# Substitutions in an antibody Fv designed against a molybdopterin synthase subunit

The target is the molybdopterin synthase sulfur carrier subunit from unclassified Halobacteriales.

Target sequence: MERTEQYRGISKRLAADYLENLGGERVDPDGDRVEGDGWAADLSEASANPAGAIELSEVTVTFEGEEAVLSPLIERFDRKAIRAGG

Starting Fv, numbered sequentially along each chain: VH: EVQLVESGGGLVQPGGSLRLSCAASGFTSKFQIIHWVRQAPGKGLEWVARITPDSQKSRYADSVKGRFTISADTSKNTAYLQMNSLRAEDTAVYYCAKGSVENPPSGFAVWGQGTLVTVSS VL: DIQMTQSPSSLSASVGDRVTITCRASQDIYNFGDDDVAWYQQKPGKAPKLLIYWATTLQSGVPSRFSGSGSGTDFTLTISSLQPEDFATYYCQQTGYPPWTFGQGTKVEIK

Structure prediction before any mutation:
Amino acid sequence: MERTEQYRGISKRLAADYLENLGGERVDPDGDRVEGDGWAADLSEASANPAGAIELSEVTVTFEGEEAVLSPLIERFDRKAIRAGG
Amino acid sequence: EVQLVESGGGLVQPGGSLRLSCAASGFTSKFQIIHWVRQAPGKGLEWVARITPDSQKSRYADSVKGRFTISADTSKNTAYLQMNSLRAEDTAVYYCAKGSVENPPSGFAVWGQGTLVTVSS
Amino acid sequence: DIQMTQSPSSLSASVGDRVTITCRASQDIYNFGDDDVAWYQQKPGKAPKLLIYWATTLQSGVPSRFSGSGSGTDFTLTISSLQPEDFATYYCQQTGYPPWTFGQGTKVEIK
């Protein structure tokens, strides 16, 4: 299955570092993709400026894997990374 | 359902080489991290190496860096441990191991039966 | 590298006894809200079997007489009522920080 989440207040590089600390291995130096045991994550970063004056980074992470693997992974990841819109 | 089967162990002289295989079956994801763990006779467990078969990224214990190479052939669902410049202290049962779908990134839920490597003159 | 030190090295016990085995990490192994410690059982000639992960979570299919506790650097595996099939060697492992090091093992023998 795939599960896509958005996070603010974190860079793509730091999000990839978190995923490595959760047992993943960075595929590329820039942190566009991290692969773990039973999961993979694709990361992209964009600027979000909905109110005009302040540019905010938003990192989109698309997780691939079985739900039994992804649920505990995302729960741990979310302890450090704050989802957008919350 | 996930099964790992090691092969390729045997008797080899110091300085020799040997290649171990870990055949994997029964998993539903290509995103598998395979580890090698060894156990010298009458001793404890030692982590040796891991590989991410899809991306071919690997890590090694310091005790084997430069001598051992882990690799994978995803078309055969098989990981390999090429062991060069073998020493007496490399004598061990070699297991391949991986986590399960329910406990990433914690612990090895799946192990092979082990294959014995003996390095003796 | 994080060292994992188990004690005791061996113990003798009878069926029905409560058994505790301790494991000390040389550094804090707390990682993203969990203590990344696993416990394994190994019988002679067999591969290790995972019992506990994240210090306290029971692996599927493992009897409830096994439990894990502890945090930070000090961890305990407890067998609440020892059974004949529990005579084995037990290992702890930290699984948070490479290299993923094991304790030296604790042999549990029949008295």

All structures and binding outcomes described here are predicted rather than measured.

## Design 1. Heavy Gly99Pro

Heavy Gly99Pro, in CDR-H3, greatly reduces predicted binding relative to the starting Fv, which remains the template. The glycine backbone hydrogen-bonds to target Asp37, whereas the proline variant cannot be placed reliably on the target. Proline lacks an amide hydrogen and restricts backbone rotation, so it may distort the base of the loop.

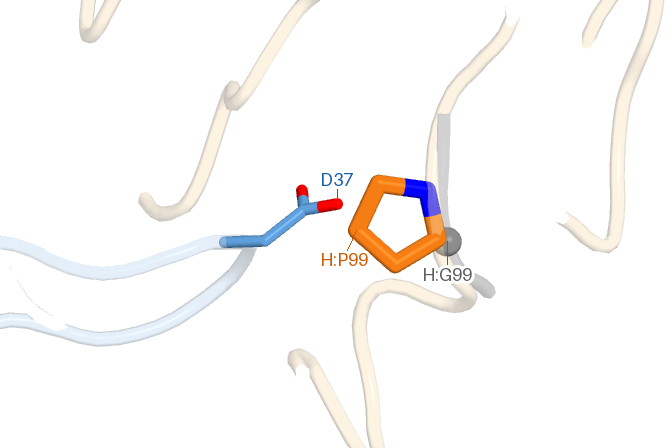
Heavy Gly99Pro overlaid on the template's pose near target Asp37, with the old side chain in gray, the new in orange and target residues in blue. These views use one predicted model apiece and draw its polar contacts as dashes; only those that persist from model to model count as bonds in the text.

## Design 2. Heavy Gly99Tyr

With heavy Gly99Tyr, predicted binding is essentially unchanged, and the template is retained. The backbone hydrogen bond to target Asp37 gives way to a glancing contact. Since that bond appears dispensable and a large side chain is tolerated, the proline result more likely reflects backbone geometry.

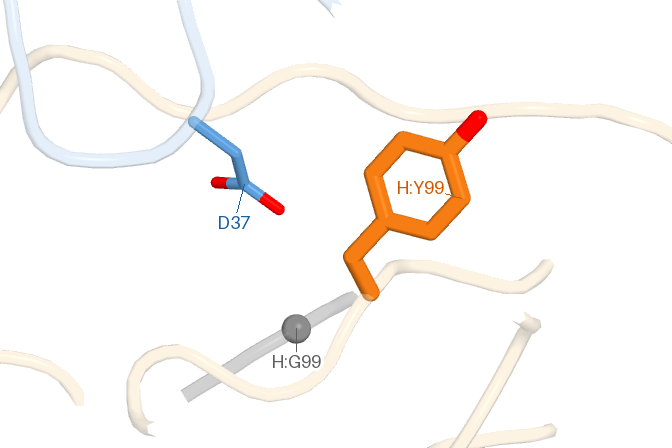
Heavy Gly99Tyr beside target Asp37.

## Design 3. Heavy Pro105Leu

Heavy Pro105Leu, further along CDR-H3, greatly improves predicted binding, and this design becomes the template. Proline rests against target Leu22 and Gly23, while leucine contacts only Leu22. Nearby, heavy Glu102 now meets target Ala68, and the heavy Pro104 backbone hydrogen-bonds to target Arg76. Heavy Lys98 and Gly99 lose their bonds to target Asp37, and light Trp54 leaves target Arg76.

Leucine is a natural hydrophobic partner for target Leu22, and removing the proline ring may also let the loop settle more favorably.

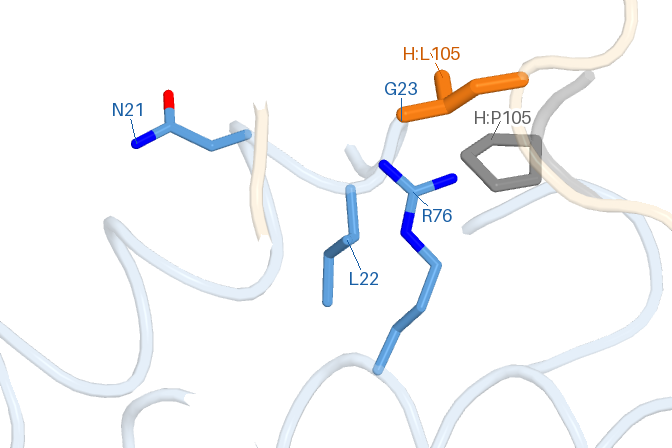
Heavy Pro105Leu with target Asn21, Leu22, Gly23 and Arg76.

## Design 4. Light Asp36Ala

The CDR-L1 substitution light Asp36Ala sharply reduces predicted binding and is discarded. In the template, the aspartate forms a salt bridge with target Arg76; alanine makes no lasting contact. That arginine also loses its hydrogen bonds with the backbones of heavy Pro104 and light Asn31, and its packing with light Asp34. Restored contacts from heavy Lys98 and light Trp54 do not compensate. The carboxylate probably holds the arginine where both chains can engage it.

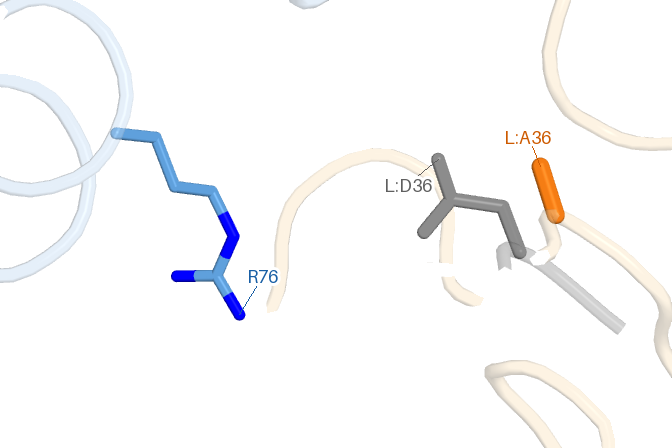
Light Asp36Ala and target Arg76.

## Design 5. Heavy Lys57Glu

After heavy Lys57Glu in CDR-H2, predicted binding is greatly reduced, so the template keeps its lysine. That side chain lies against target Glu25 and Val27, and with glutamate no dependable binding orientation emerges. Placing a negative charge beside target Glu25 is likely to cause repulsion.

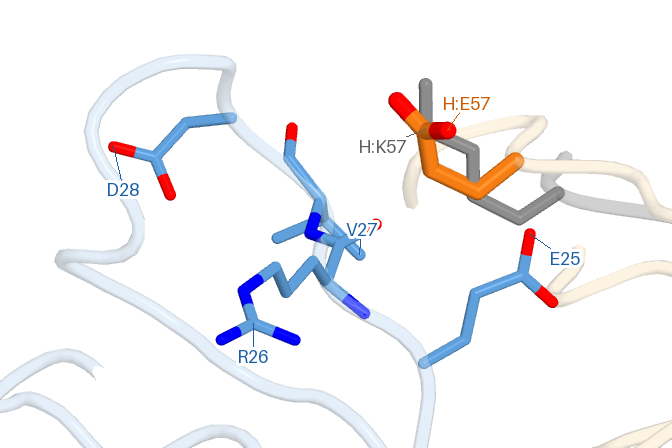
Heavy Lys57Glu alongside target Glu25, Arg26, Val27 and Asp28.

## Design 6. Heavy Ser55Gly

Heavy Ser55Gly, also in CDR-H2, causes a large reduction in predicted binding and is not kept. Serine hydrogen-bonds to target Glu35 through both its backbone and its hydroxyl, while glycine has no persistent contact. Heavy Thr52, Asp54 and Lys98 gain contacts without offsetting the loss. A small polar residue able to grip the target carboxylate seems valuable here, though glycine may also loosen the loop.

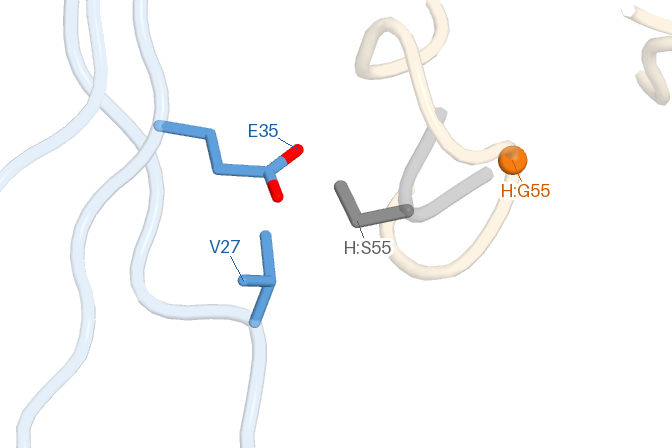
Heavy Ser55Gly with target Val27 and Glu35.

## Design 7. Heavy Ser100Gly

With heavy Ser100Gly in CDR-H3, predicted binding is reduced, and the template stands. Neither residue contacts the target consistently, so the effect is presumably indirect. Heavy Ile33 loses its backbone hydrogen bond to target Asp37, and heavy Val101 loses its packing against target Asp37 and Gly38. Meanwhile heavy Lys98 and Gly99 regain their bonds to that aspartate, and heavy Thr52 meets target Glu25. Added flexibility may allow a less favorable loop arrangement.

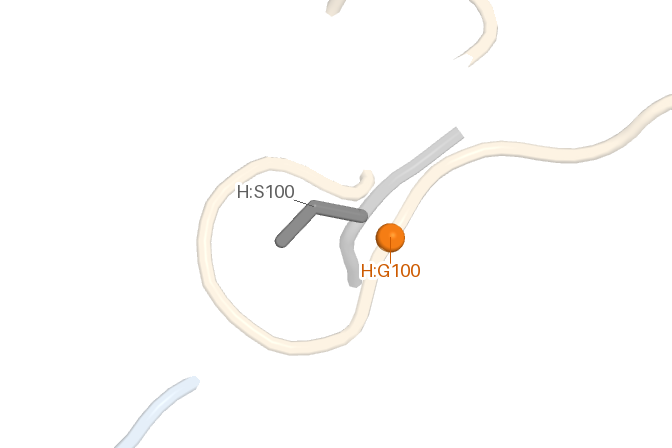
Heavy Ser100Gly, with no target residue near enough to draw.

## Design 8. Light Gly33Met

Light Gly33Met in CDR-L1 strongly reduces predicted binding and is dropped. The glycine only grazes target Arg79, yet the methionine variant yields no trustworthy model of the complex. So slight a contact does not explain the result. The loop may need a backbone conformation suited to glycine, or lack room for a long side chain.

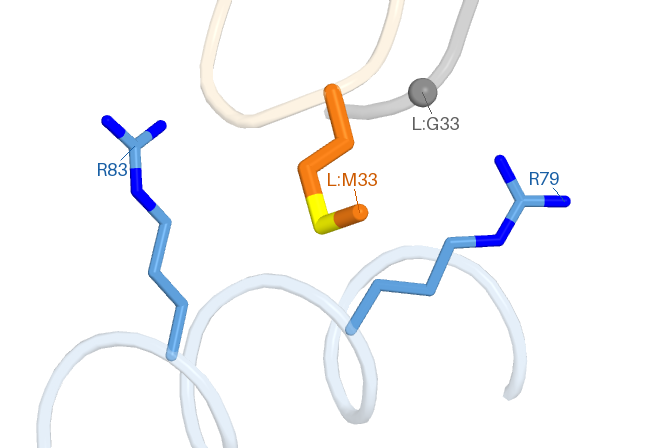
Light Gly33Met near target Arg79 and Arg83.

## Design 9. Heavy Phe31Leu

When heavy Phe31Leu is introduced into CDR-H1, predicted binding is greatly reduced, and phenylalanine stays. In the template it sits against target Gly38, Trp39, Ala40 and Glu64, and shares a main-chain hydrogen bond with Gly38. The leucine variant has no well-defined placement. Leucine preserves hydrophobicity and the backbone groups, which suggests that the broad, flat ring is what suits this patch.

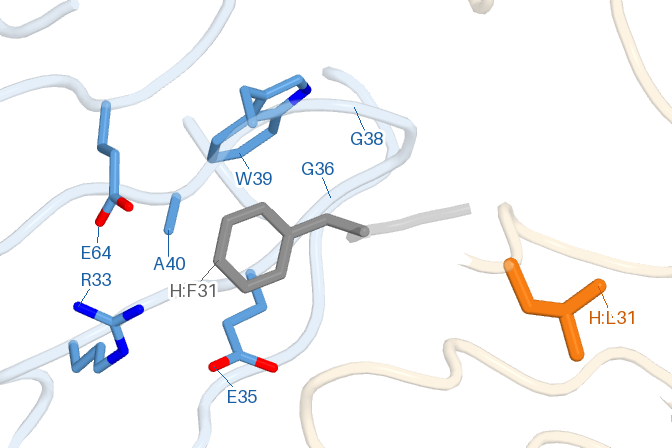
Heavy Phe31Leu overlaid on the template's pose, among target residues including Gly38, Trp39, Ala40 and Glu64.

## Design 10. Heavy Val101Ser

Heavy Val101Ser in CDR-H3 improves predicted binding and joins heavy Pro105Leu in the template. Valine lies against target Asp37, Gly38 and Val69. Serine stays in contact with target Asp37 and Val69 and adds hydrogen bonds to both the side chain and the backbone of the aspartate. The salt bridge from heavy Lys98 to target Asp37 also returns. A hydroxyl probably suits this charged loop residue better than the methyl groups of valine do.

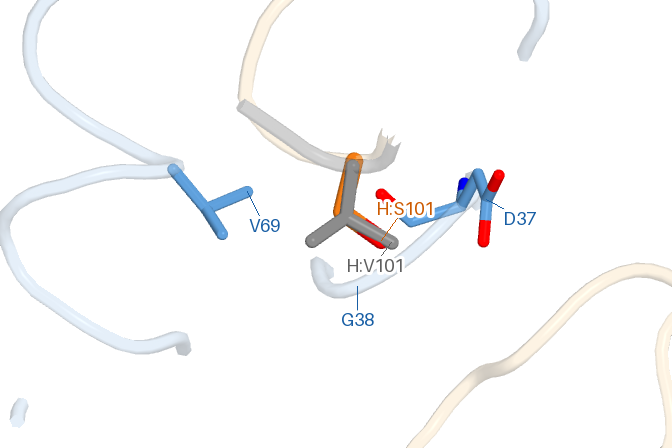
Heavy Val101Ser with target Asp37, Gly38 and Val69.

## Design 11. Light Thr57Ser

Light Thr57Ser in CDR-L2 leaves predicted binding effectively unchanged and is not carried forward. Neither residue has a stable contact with the target, so removing a methyl group plausibly costs little. Heavy Ser101 loses its packing against target Asp37 but keeps its hydrogen bonds.

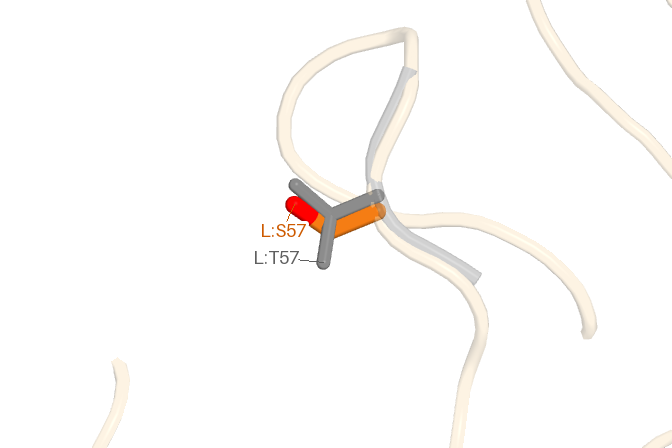
Light Thr57Ser, with no target residue within drawing range.

## Design 12. Light Asp34Gly

With light Asp34Gly in CDR-L1, predicted binding is sharply reduced, and the template is retained. The aspartate lies along target Arg76 and forms salt bridges with it and with target Arg79; glycine merely brushes Arg76. Heavy Ser101 also loses its hydrogen bond to the target Asp37 side chain and its packing against target Asp37 and Val69, while heavy Gly99, heavy Pro104 and light Gly33 gain contacts. Lost charge pairing with the basic helix is the likeliest cause, perhaps compounded by the shift in CDR-H3.

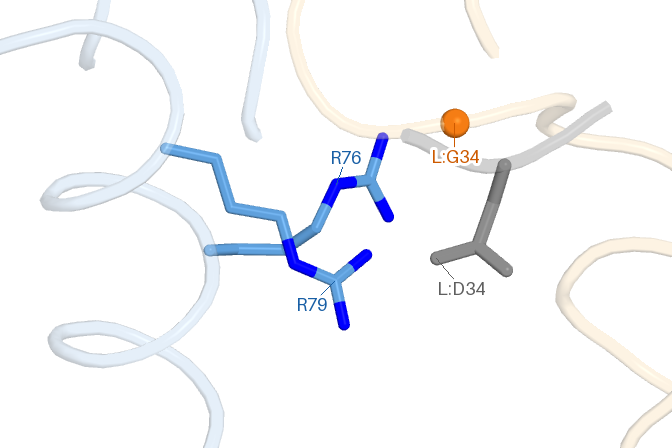
Light Asp34Gly beside target Arg76 and Arg79.

## Design 13. Heavy Leu105Trp

Heavy Leu105Trp greatly reduces predicted binding, so leucine remains in CDR-H3. Whereas leucine nestles against target Leu22, the tryptophan variant cannot be positioned with confidence. Taken with the earlier proline, this suggests a site suited to a flexible, medium-sized hydrophobic residue, with too little space for an indole ring.

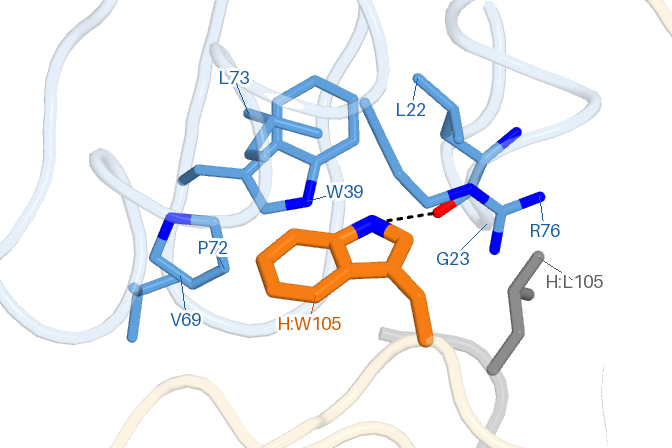
Heavy Leu105Trp among target residues including Leu22, Trp39, Val69, Leu73 and Arg76.

## Design 14. Heavy Pro104Arg

The adjacent substitution heavy Pro104Arg brings a large reduction in predicted binding and is set aside. The proline backbone hydrogen-bonds to target Arg76, which the new arginine scarcely reaches. Heavy Ser101 again loses its packing and its hydrogen bond to the target Asp37 side chain. Proline may brace the loop, and a positive charge near target Arg76 may be unfavorable; this design does not separate the two effects.

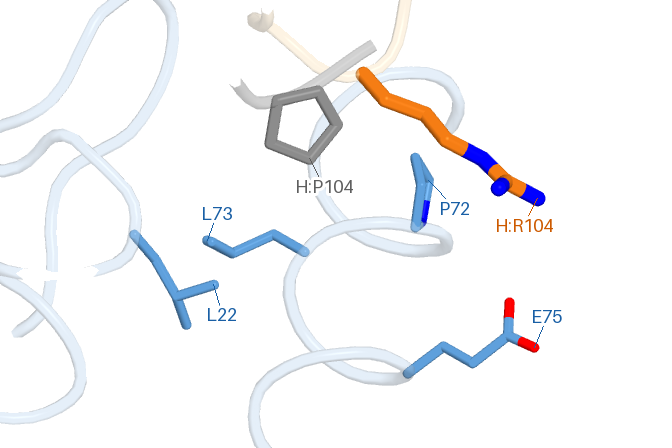
Heavy Pro104Arg with target Leu22, Pro72, Leu73 and Glu75.

## Design 15. Light Gly33Glu

For light Gly33Glu in CDR-L1, predicted binding is strongly reduced, and glycine is kept. A faint contact with target Arg79 is replaced by a salt bridge with target Arg83, and heavy Gly99 and Pro104 gain contacts. However, heavy Ile33 and Ser101 both lose hydrogen bonding to target Asp37. Since methionine also fares poorly here, the small size or backbone freedom of glycine probably matters more than a complementary charge.

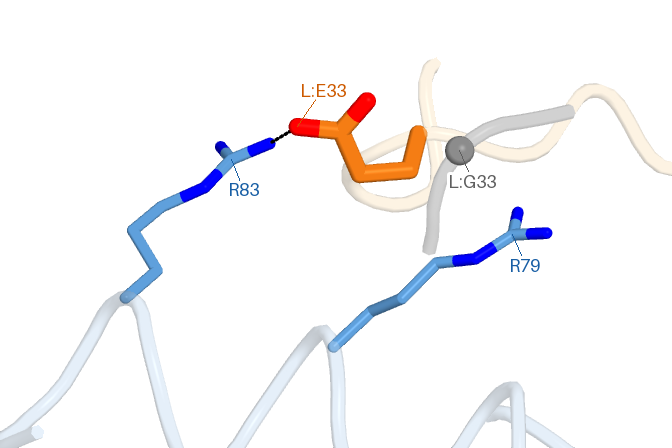
Light Gly33Glu near target Arg79 and Arg83.

## The resulting Fv and the target's preferences

The best design overall is design 10, which carries heavy Pro105Leu and heavy Val101Ser. Its predicted binding is greatly improved over the starting Fv, and its interface is modelled with moderate confidence.

Final sequence: VH: EVQLVESGGGLVQPGGSLRLSCAASGFTSKFQIIHWVRQAPGKGLEWVARITPDSQKSRYADSVKGRFTISADTSKNTAYLQMNSLRAEDTAVYYCAKGSSENPLSGFAVWGQGTLVTVSS VL: DIQMTQSPSSLSASVGDRVTITCRASQDIYNFGDDDVAWYQQKPGKAPKLLIYWATTLQSGVPSRFSGSGSGTDFTLTISSLQPEDFATYYCQQTGYPPWTFGQGTKVEIK

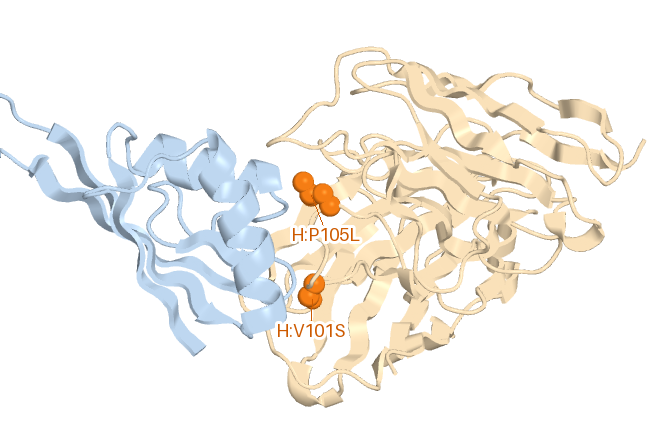
The whole final complex, with the target in pale blue, the Fv in pale orange and side chains that differ from the start as orange spheres.

The predictions favor a binder that matches two oppositely charged regions of the target. The acidic stretch containing target Glu25, Glu35 and Asp37 calls for basic residues and small hydrogen-bond donors, notably heavy Lys57, Ser55 and Ser101. Heavy Arg50, Arg59 and Lys98 add modelled salt bridges there, although no substitution tests them. The helix bearing target Arg76 and Arg79 calls for carboxylates, supplied by light Asp34 and Asp36.

At the hydrophobic contacts, the models prefer an aromatic ring at heavy position 31, against target Gly38 to Ala40, and a medium-sized aliphatic side chain at heavy position 105, against target Leu22. Light Phe32, also untested, lies across target Tyr18, Leu22, Arg76 and Lys80. Light Gly33, heavy Ser100 and heavy Pro104 are best preserved, probably for the loop shapes they support.

The predictions disfavor an acid beside target Glu25, removal of either light-chain aspartate facing target Arg76, proline at heavy position 99, tryptophan at heavy position 105, and long side chains at light position 33, even one that gains a salt bridge.